The FAS1-like dehydratase domain-containing protein presents a site with mixed chemistry. Aromatic and other nonpolar side chains on its helices lie beside a loop rich in glycine and proline, with arginines and serines nearby. A binder has to cover the greasy surfaces without depriving polar groups of water and leaving them with no partner.

The target's sequence is: MRFFEDLQVGQRRELGSYMFTAEEIKRFAQQFDPQRFHLDEEEGRNSLFGGLAASGWHVGSVCMKLIVADNQRLAEIARSRGEAIAVGGPSPGFRELRWLKPVLAGDTITFSSEIDSLRASASRPQWGILQARNTGTNQRGELVFSVLASAFVPRRNNG

The starting design, a helical minibinder of 64 residues, is: PTEEELEERILDIYLEAKKGPTEEHLEEFLEAYVELAEVTGESVEQAIFFFFFFFFFFFFKKSS

The two are predicted to dock like this:
Amino acid sequence: MRFFEDLQVGQRRELGSYMFTAEEIKRFAQQFDPQRFHLDEEEGRNSLFGGLAASGWHVGSVCMKLIVADNQRLAEIARSRGEAIAVGGPSPGFRELRWLKPVLAGDTITFSSEIDSLRASASRPQWGILQARNTGTNQRGELVFSVLASAFVPRRNNG
Amino acid sequence: PTEEELEERILDIYLEAKKGPTEEHLEEFLEAYVELAEVTGESVEQAIFFFFFFFFFFFFKKSS
């Protein structure tokens, strides 16, 4: 995780990629979104998706997984250098959650994040709030996922 | 309440829940996320799903 003072509007990071295999799509759906077009290839092909489709919530969950992994990577770098470790706060919400195109079995989605806004917490001076646009793009360059998400981030110097 | 006030409320609930989560904290979180969705014009259903995916397991189903 980064400290509030290290953030700048417009900063972009690539979070990584994930291939949505049929096996992973079905595994997620069995637990969290058990609709037939997420569980069965024939039902998916016969649906408006035109194939076995990942749950939109699966796509959003992979985005969060990659954000957490990147934050853990940054924390490990800071720890290895003996530096202060930024421990994030909650995500208070989101706006404009969009599943813009189907994600089908075999698609690889690359996720990125860009800082849209920053503000200091009014009630808790040790915290700031960032708002970032998180996106997913498939292997054909098409935008499939977008969300404007908020997160509390620690401040280095007022907390 | 404004979007900002609701965001601050969620932070306050989070900081208290870290000390020892209770069922009352769960209710407070759900109310705040629903209210935030209403203020921002987002889907209440998506807000509830967001809460369960990202926070409920962190605080209220950790048992192993």

All structures and outcomes here come from computation, and none has been measured in an experiment. Each mutant is built from the best design so far, the incumbent, and compared with it. Edits are always in the binder, and the target's residues are identified as such.

The first mutant carries E8→N and Q46→D. On helix 1, E8 forms a salt bridge with the target's R119 and hydrogen bonds with its S121, S123 and A122 backbone. On helix 3, Q46 rests against target W57 and F94. The predicted outcome for binding is an improvement, and this becomes the incumbent. N8 keeps the bond to target S123 and leans on R124, which binder L15 leaves, while D46 adds target L97. The shorter side chains may fit better, but neither edit can be credited alone.

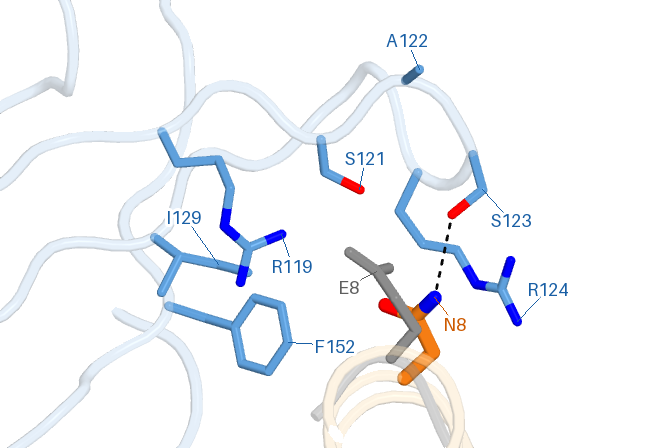
E8→N near target R119, S121, S123 and R124, with the old side chain gray, the new one orange and target residues blue. Throughout, dashed lines are the polar contacts of just the one model drawn; the discussion ignores those that don't recur across predictions.

Next come N8→E and F53→M. N8 touches target S123 and R124, and F53 sits among the target's aromatic F28, F32 and W57. The prediction is a loss of affinity, so the incumbent stays. Glutamate recovers its earlier polar contacts, while methionine moves over to target S61 and M64. Leaving the aromatic cluster may cost more than a restored salt bridge can repay.

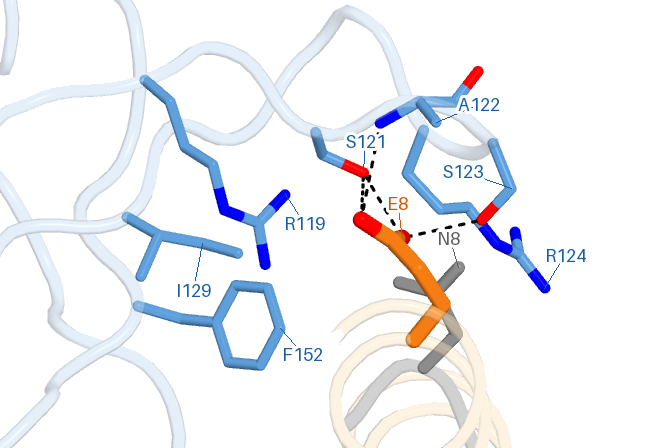
N8→E beside target R119, S121, S123 and R124.

Consider E7→M with Y14→I. E7 lies against target P92 and F152 and pairs with R119, while Y14 covers target G89 and P90. If you make these edits, predicted binding drops sharply, and neither is kept. No reliable bound arrangement emerges, so there are no new contacts to read. The missing charge could matter, as could replacing a flat ring with a branched side chain over the glycine and proline.

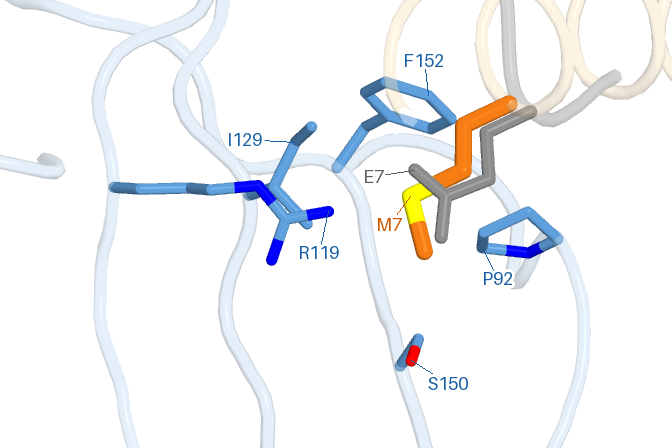
E7→M with target P92, R119 and F152.

Y14→S and F50→N alter rings along the same target loop, Y14 at its G89 and P90, and F50 at its S91, G93 and F94. Binding after these edits is predicted to be much weaker, and the incumbent stands. The mutant cannot be placed with confidence. Small polar side chains probably leave much of the loop uncovered.

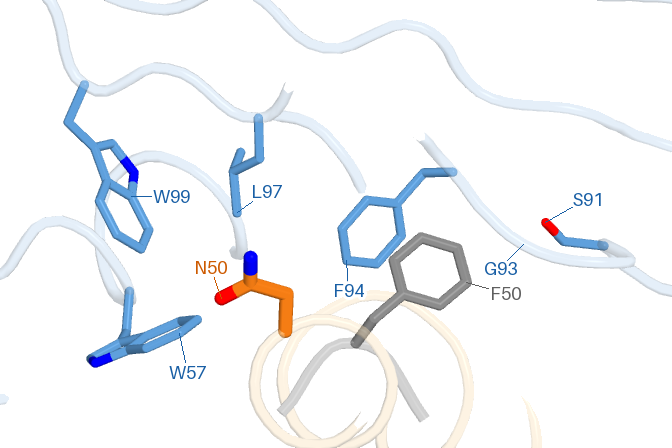
F50→N among target W57, S91, G93 and F94.

Another mutant combines E31→K and F55→W. E31, on helix 2, has no lasting contact with the target, and F55 touches target P90. The computed outcome for binding is essentially no change, so the edits are dropped. Neither new residue engages the target steadily, though binder F54 picks up target S91. The contact made by F55 seems dispensable, or easily compensated.

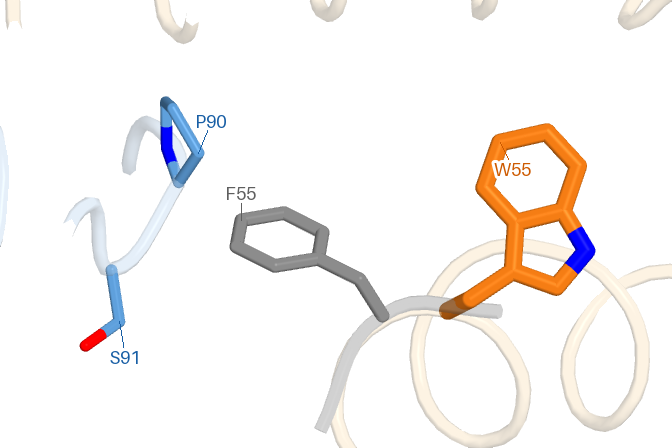
F55→W near target P90 and S91.

Now take D12→L and F53→H. D12 forms a salt bridge with target R124, and F53 nestles against target F28, F32 and W57. A large loss of affinity is predicted, with no dependable model of the complex, and the pair is discarded. Leucine cannot pair with arginine, and histidine is smaller and more polar than phenylalanine, so either edit could be responsible.

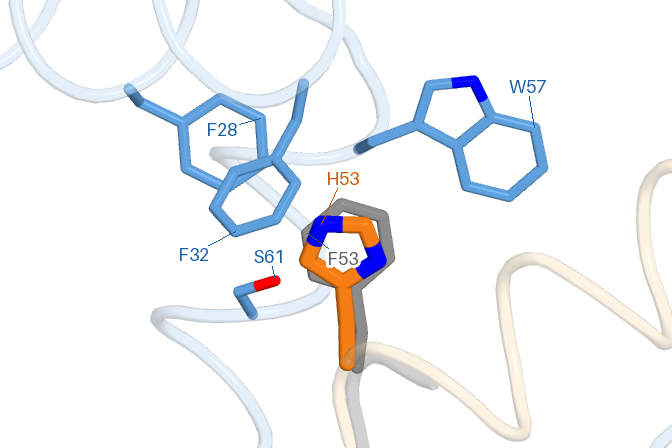
F53→H with target F28, F32, W57 and S61.

Y33→F comes paired with D46→A. From helix 2, Y33 hydrogen bonds to the backbone of target S91 and rests on P92, while D46 meets target W57, F94 and L97. With these edits, modelled binding goes down, and the incumbent holds. F33 still covers target P92 but lacks the hydroxyl for the hydrogen bond, and A46 retains only target F94. Both losses plausibly contribute.

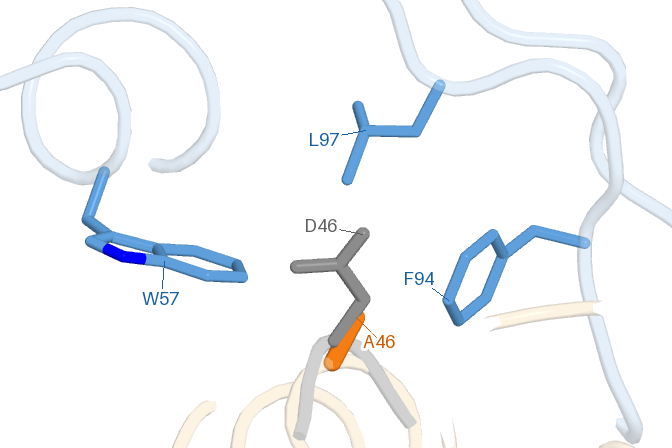
D46→A beside target W57, F94 and L97.

In the mutant with N8→E and D46→V, the original residues contact target S123 and R124, and target W57, F94 and L97, respectively. Binding afterward is expected to be far weaker, so both edits are set aside. The binder's position is too uncertain to interpret. Valine branches close to the backbone and suits helices relatively poorly, which may compound any cost of restoring glutamate.

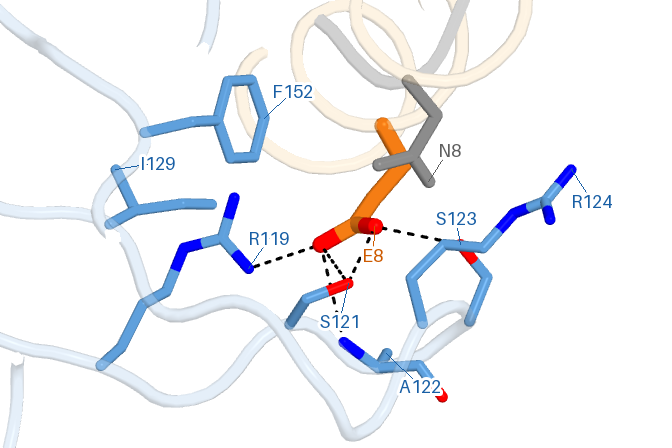
N8→E with target R119 and the stretch from S121 to R124.

The edits Y14→M and F50→H return to the rings lying over target G89 and P90 and over target S91, G93 and F94. The predicted outcome for binding is a steep decline, leaving the incumbent in place. No trustworthy complex results. Methionine is nonpolar and histidine is aromatic, yet together they apparently cannot stand in for the larger rings.

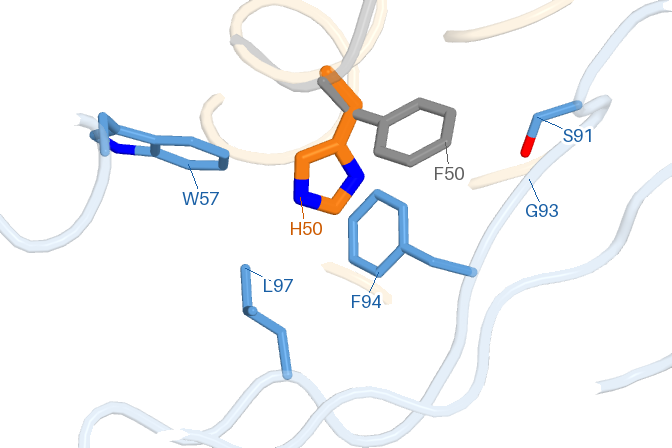
F50→H, laid onto the earlier design's pose, near target W57, S91, G93 and F94.

Y14→L and Y33→H replace tyrosines that sit on target prolines. Y14 covers target G89 and P90, and Y33 covers target P92 while bonding to the S91 backbone. The prediction is a severe loss of affinity, without a settled binding position, and neither edit survives. Aromatic faces often stack well on proline, which may be the lesson here, although Y14 has never been changed alone.

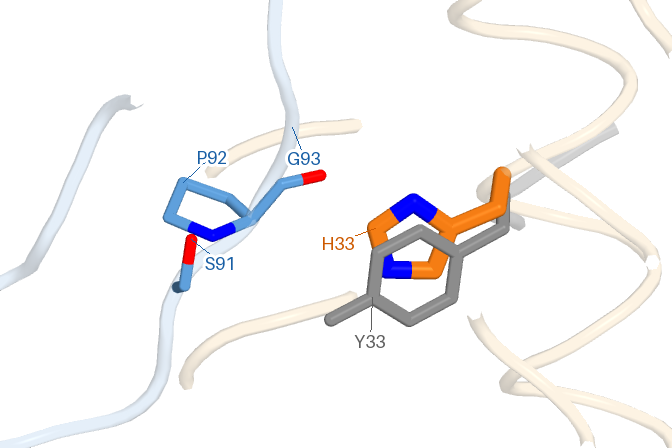
Y33→H, overlaid on the earlier design's pose, with target S91, P92 and G93.

Suppose you make D46→V and F54→S, where D46 contacts target W57, F94 and L97, and F54 lies on target G60 and M64. Predicted binding goes down, and the incumbent remains. V46 loses target L97, and S54 only grazes target M64. Binder F50 also parts from target G93, and binder F53 from target W57, suggesting looser packing along helix 3.

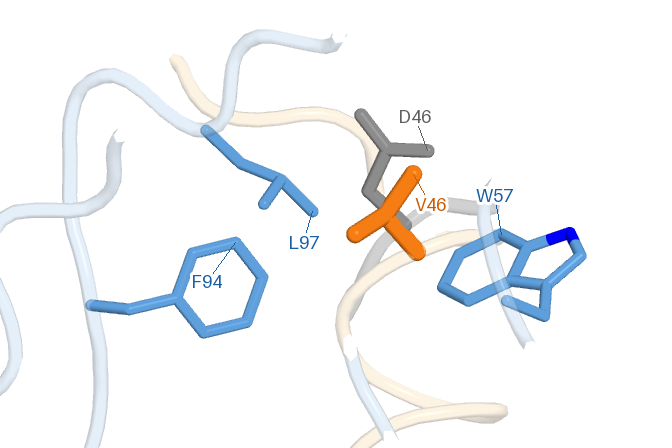
D46→V with target W57, F94 and L97.

F29→M and F49→W change a helix 2 residue with no persistent target contact and a helix 3 ring that leans on target W57. Binding after these edits is predicted to be stronger, and the mutant becomes the incumbent. W49 keeps target W57 and also reaches target F32, while M29 stays out of the interface. The larger ring spanning the aromatic patch is the likelier explanation, though the edits are not tested separately.

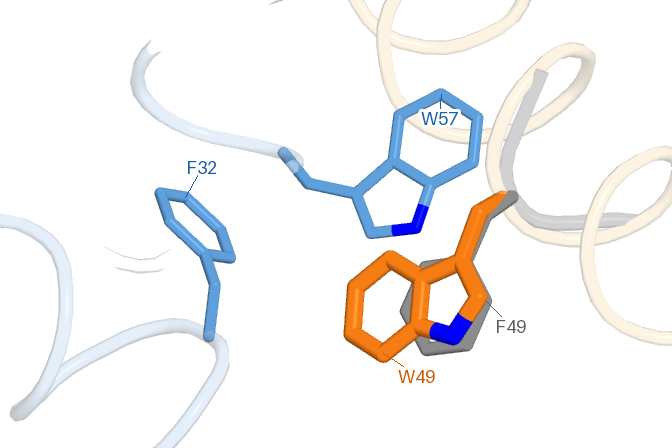
F49→W beside target F32 and W57.

The binder next receives T40→Q and F53→L. T40 rests against target R95, and F53 against target F28, F32 and W57. The modelled outcome for binding is a decline, so neither is retained. Q40 still meets target R95, but L53 misses target F28, and binder F50 loses target S91. Leucine is greasy but may lack the reach and flat face that this cluster favors.

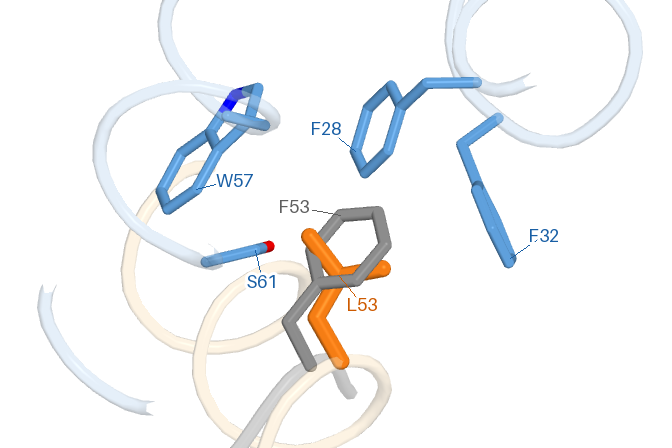
F53→L among target F28, F32, W57 and S61.

E3→P is tried with Y33→A. E3 makes a salt bridge to target R95, while Y33 engages target P92 and the S91 backbone. The computed result is a loss of affinity, and the incumbent is unchanged. P3 merely brushes target R95, and A33 makes no consistent contact. Losing either the charge pair or the tyrosine's hold on the loop could account for this.

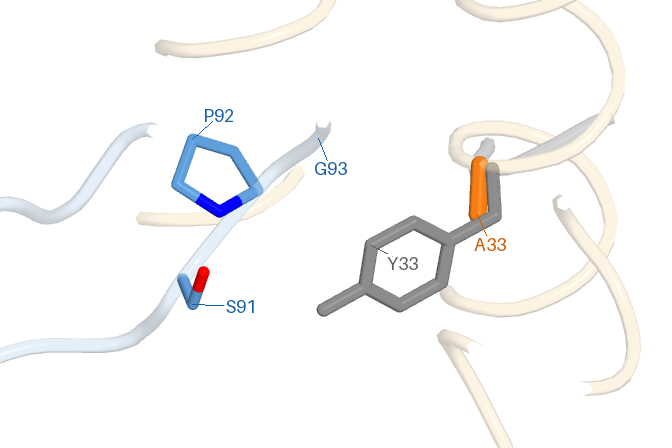
Y33→A near target S91, P92 and G93.

Turn to E7→S and L36→I. E7 contacts target P92 and F152 and pairs with R119, whereas L36 only skims target P92 and G93. If you make both edits, binding is expected to go down, so they are not adopted. S7 preserves the packing without the salt bridge, and I36 lightly touches target P92 alone. The lost charge or isoleucine's different branching may be the cause.

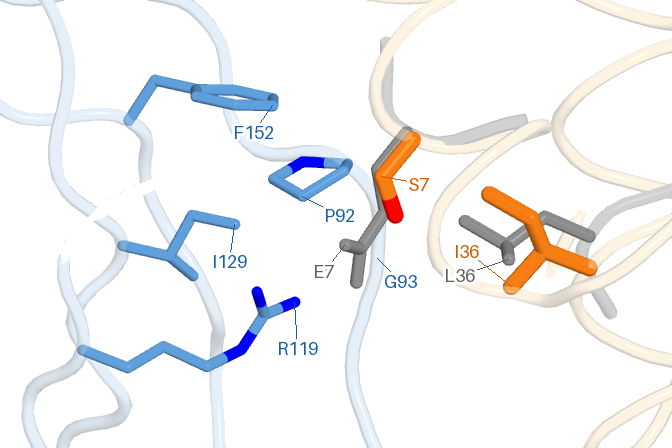
E7→S and L36→I with target P92, G93, R119 and F152.

E7→S now appears with F58→N. E7 again starts against target P92, F152 and R119, and F58 has no stable target contact. Predicted binding after these edits is much stronger, making this the incumbent. S7 keeps target P92 and F152, and N58 just grazes target V68. Elsewhere, binder L15 gains target W127, binder L36 settles on target P92, and binder D46 hydrogen bonds to target W57, although binder F54 leaves target M64.

Since the previous mutant shares E7→S, the difference between them lies in having F58→N instead of L36→I. The slight contact at N58 does not explain so large a gain, but removing an unengaged ring may let the helices seat differently.

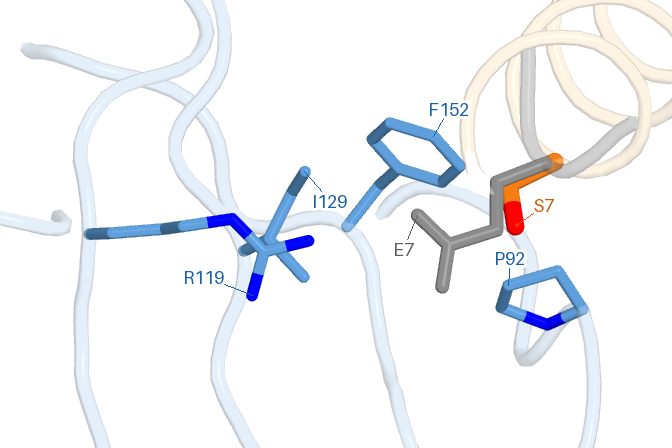
E7→S beside target P92, R119, I129 and F152.

A32→T and F57→Y follow. Binder A32 makes no regular target contact, while binder F57 lies along the target's helical S61, M64 and K65. The predicted outcome for binding is a large decline, and the edits are rejected. T32 stays unengaged, and Y57 leaves that surface for a faint touch on target F32. Binder F53 and F54 gain contacts, but D46 loses its bond to target W57, and binder F50 loses target W57 and M64. The added hydroxyl may be hard to accommodate, though threonine could also disturb the binder's fold.

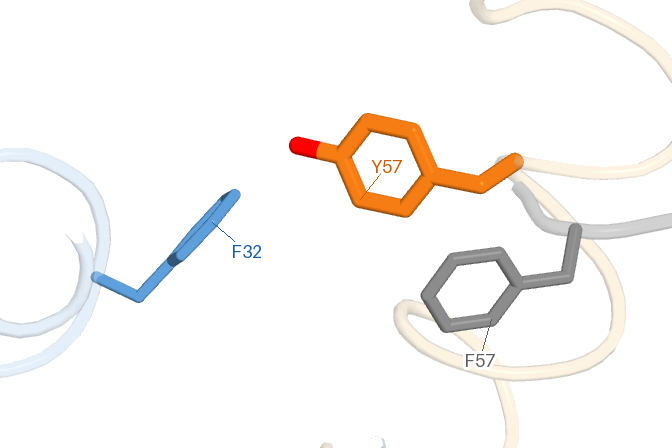
F57→Y near target F32, with the old binder laid onto the new pose.

With L36→F and F54→Y, the residues at issue sit on target P92 and on target P90 and S91, respectively. A loss of affinity is predicted, so the incumbent stays. F36 adds target G93, and Y54 keeps target S91 while trading P90 for M64. These contacts do not clearly explain the result, though extra bulk beside the loop may fit poorly.

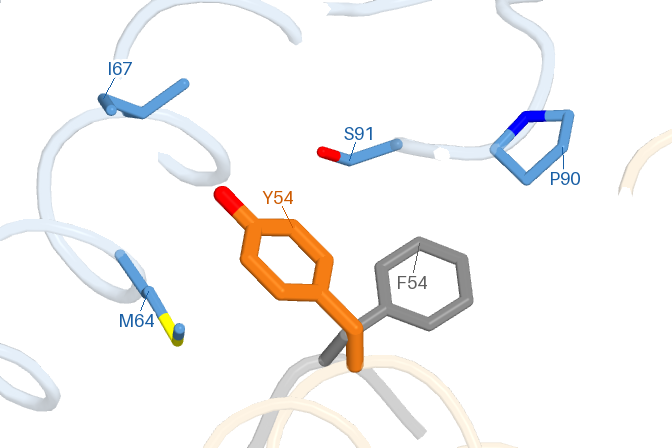
F54→Y among target M64, I67, P90 and S91.

Consider E4→H and L36→H. E4 makes only glancing contact with target S123, and L36 rests on target P92. If you make this pair, computed binding falls steeply, and the incumbent is kept. H4 packs against and hydrogen bonds to target R119, while H36 shifts to target G93. Binder L15, F54 and F57 lose target W127, P90 and S61, respectively, though the two rings find target M64 and F32. A polar residue in place of leucine may unseat the binder in a way that a new hydrogen bond cannot offset.

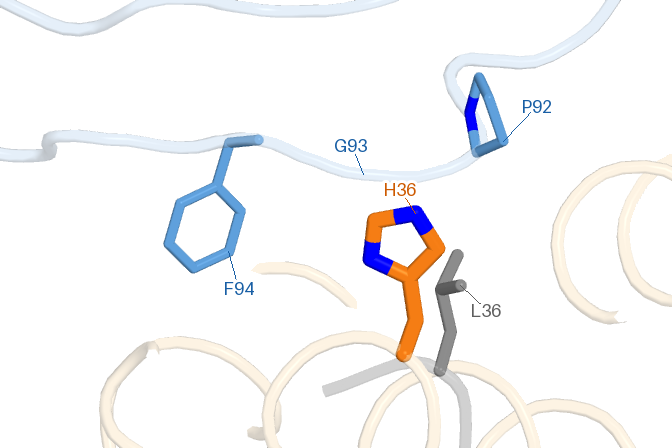
L36→H beside target P92, G93 and F94.

The best design overall carries E7→S, E8→N, F29→M, Q46→D, F49→W and F58→N, and is predicted to bind far better than the starting design.

Its sequence is: PTEEELSNRILDIYLEAKKGPTEEHLEEMLEAYVELAEVTGESVEDAIWFFFFFFFFNFFKKSS

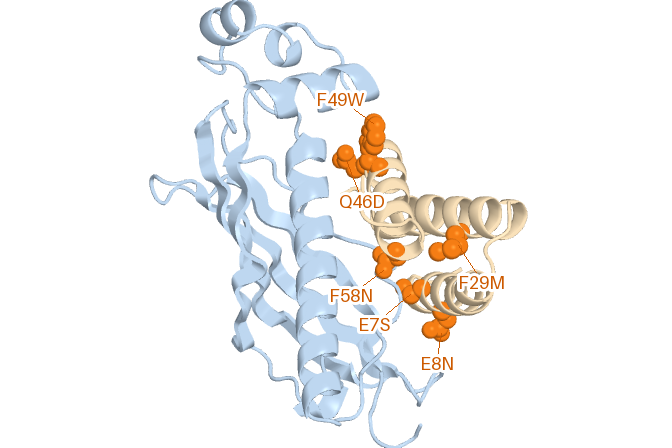
The whole final complex, with the target pale blue, the binder pale orange and side chains that differ from the start as orange spheres.

The predictions favor a binder that covers the target's G89 to F94 loop with rings and nonpolar side chains. On the binder, that means tyrosine at 14, tyrosine at 33 with its hydroxyl bonded to the loop's backbone, phenylalanine at 50 and 54, and leucine at 36, supported by I10 and L11. Against the target's helices, they favor tryptophan at binder position 49 and phenylalanine at 53 and 57.

Around this core, the preferred binder has short polar residues at 7, 8 and 46, with D46 hydrogen bonded to target W57. Binder E3 and D12 pair with target R95 and R124, whereas a salt bridge to target R119 appears unnecessary, as do rings at binder positions 29 and 58.

Because the edits come in pairs, these preferences for single positions remain inferences. Within that limit, the predictions argue against shrinking the binder's rings at 14, 33, 50, 53 and 54, putting histidine into the nonpolar core, adding hydroxyls at 54 or 57, or replacing the aspartate at 46 with a small nonpolar side chain.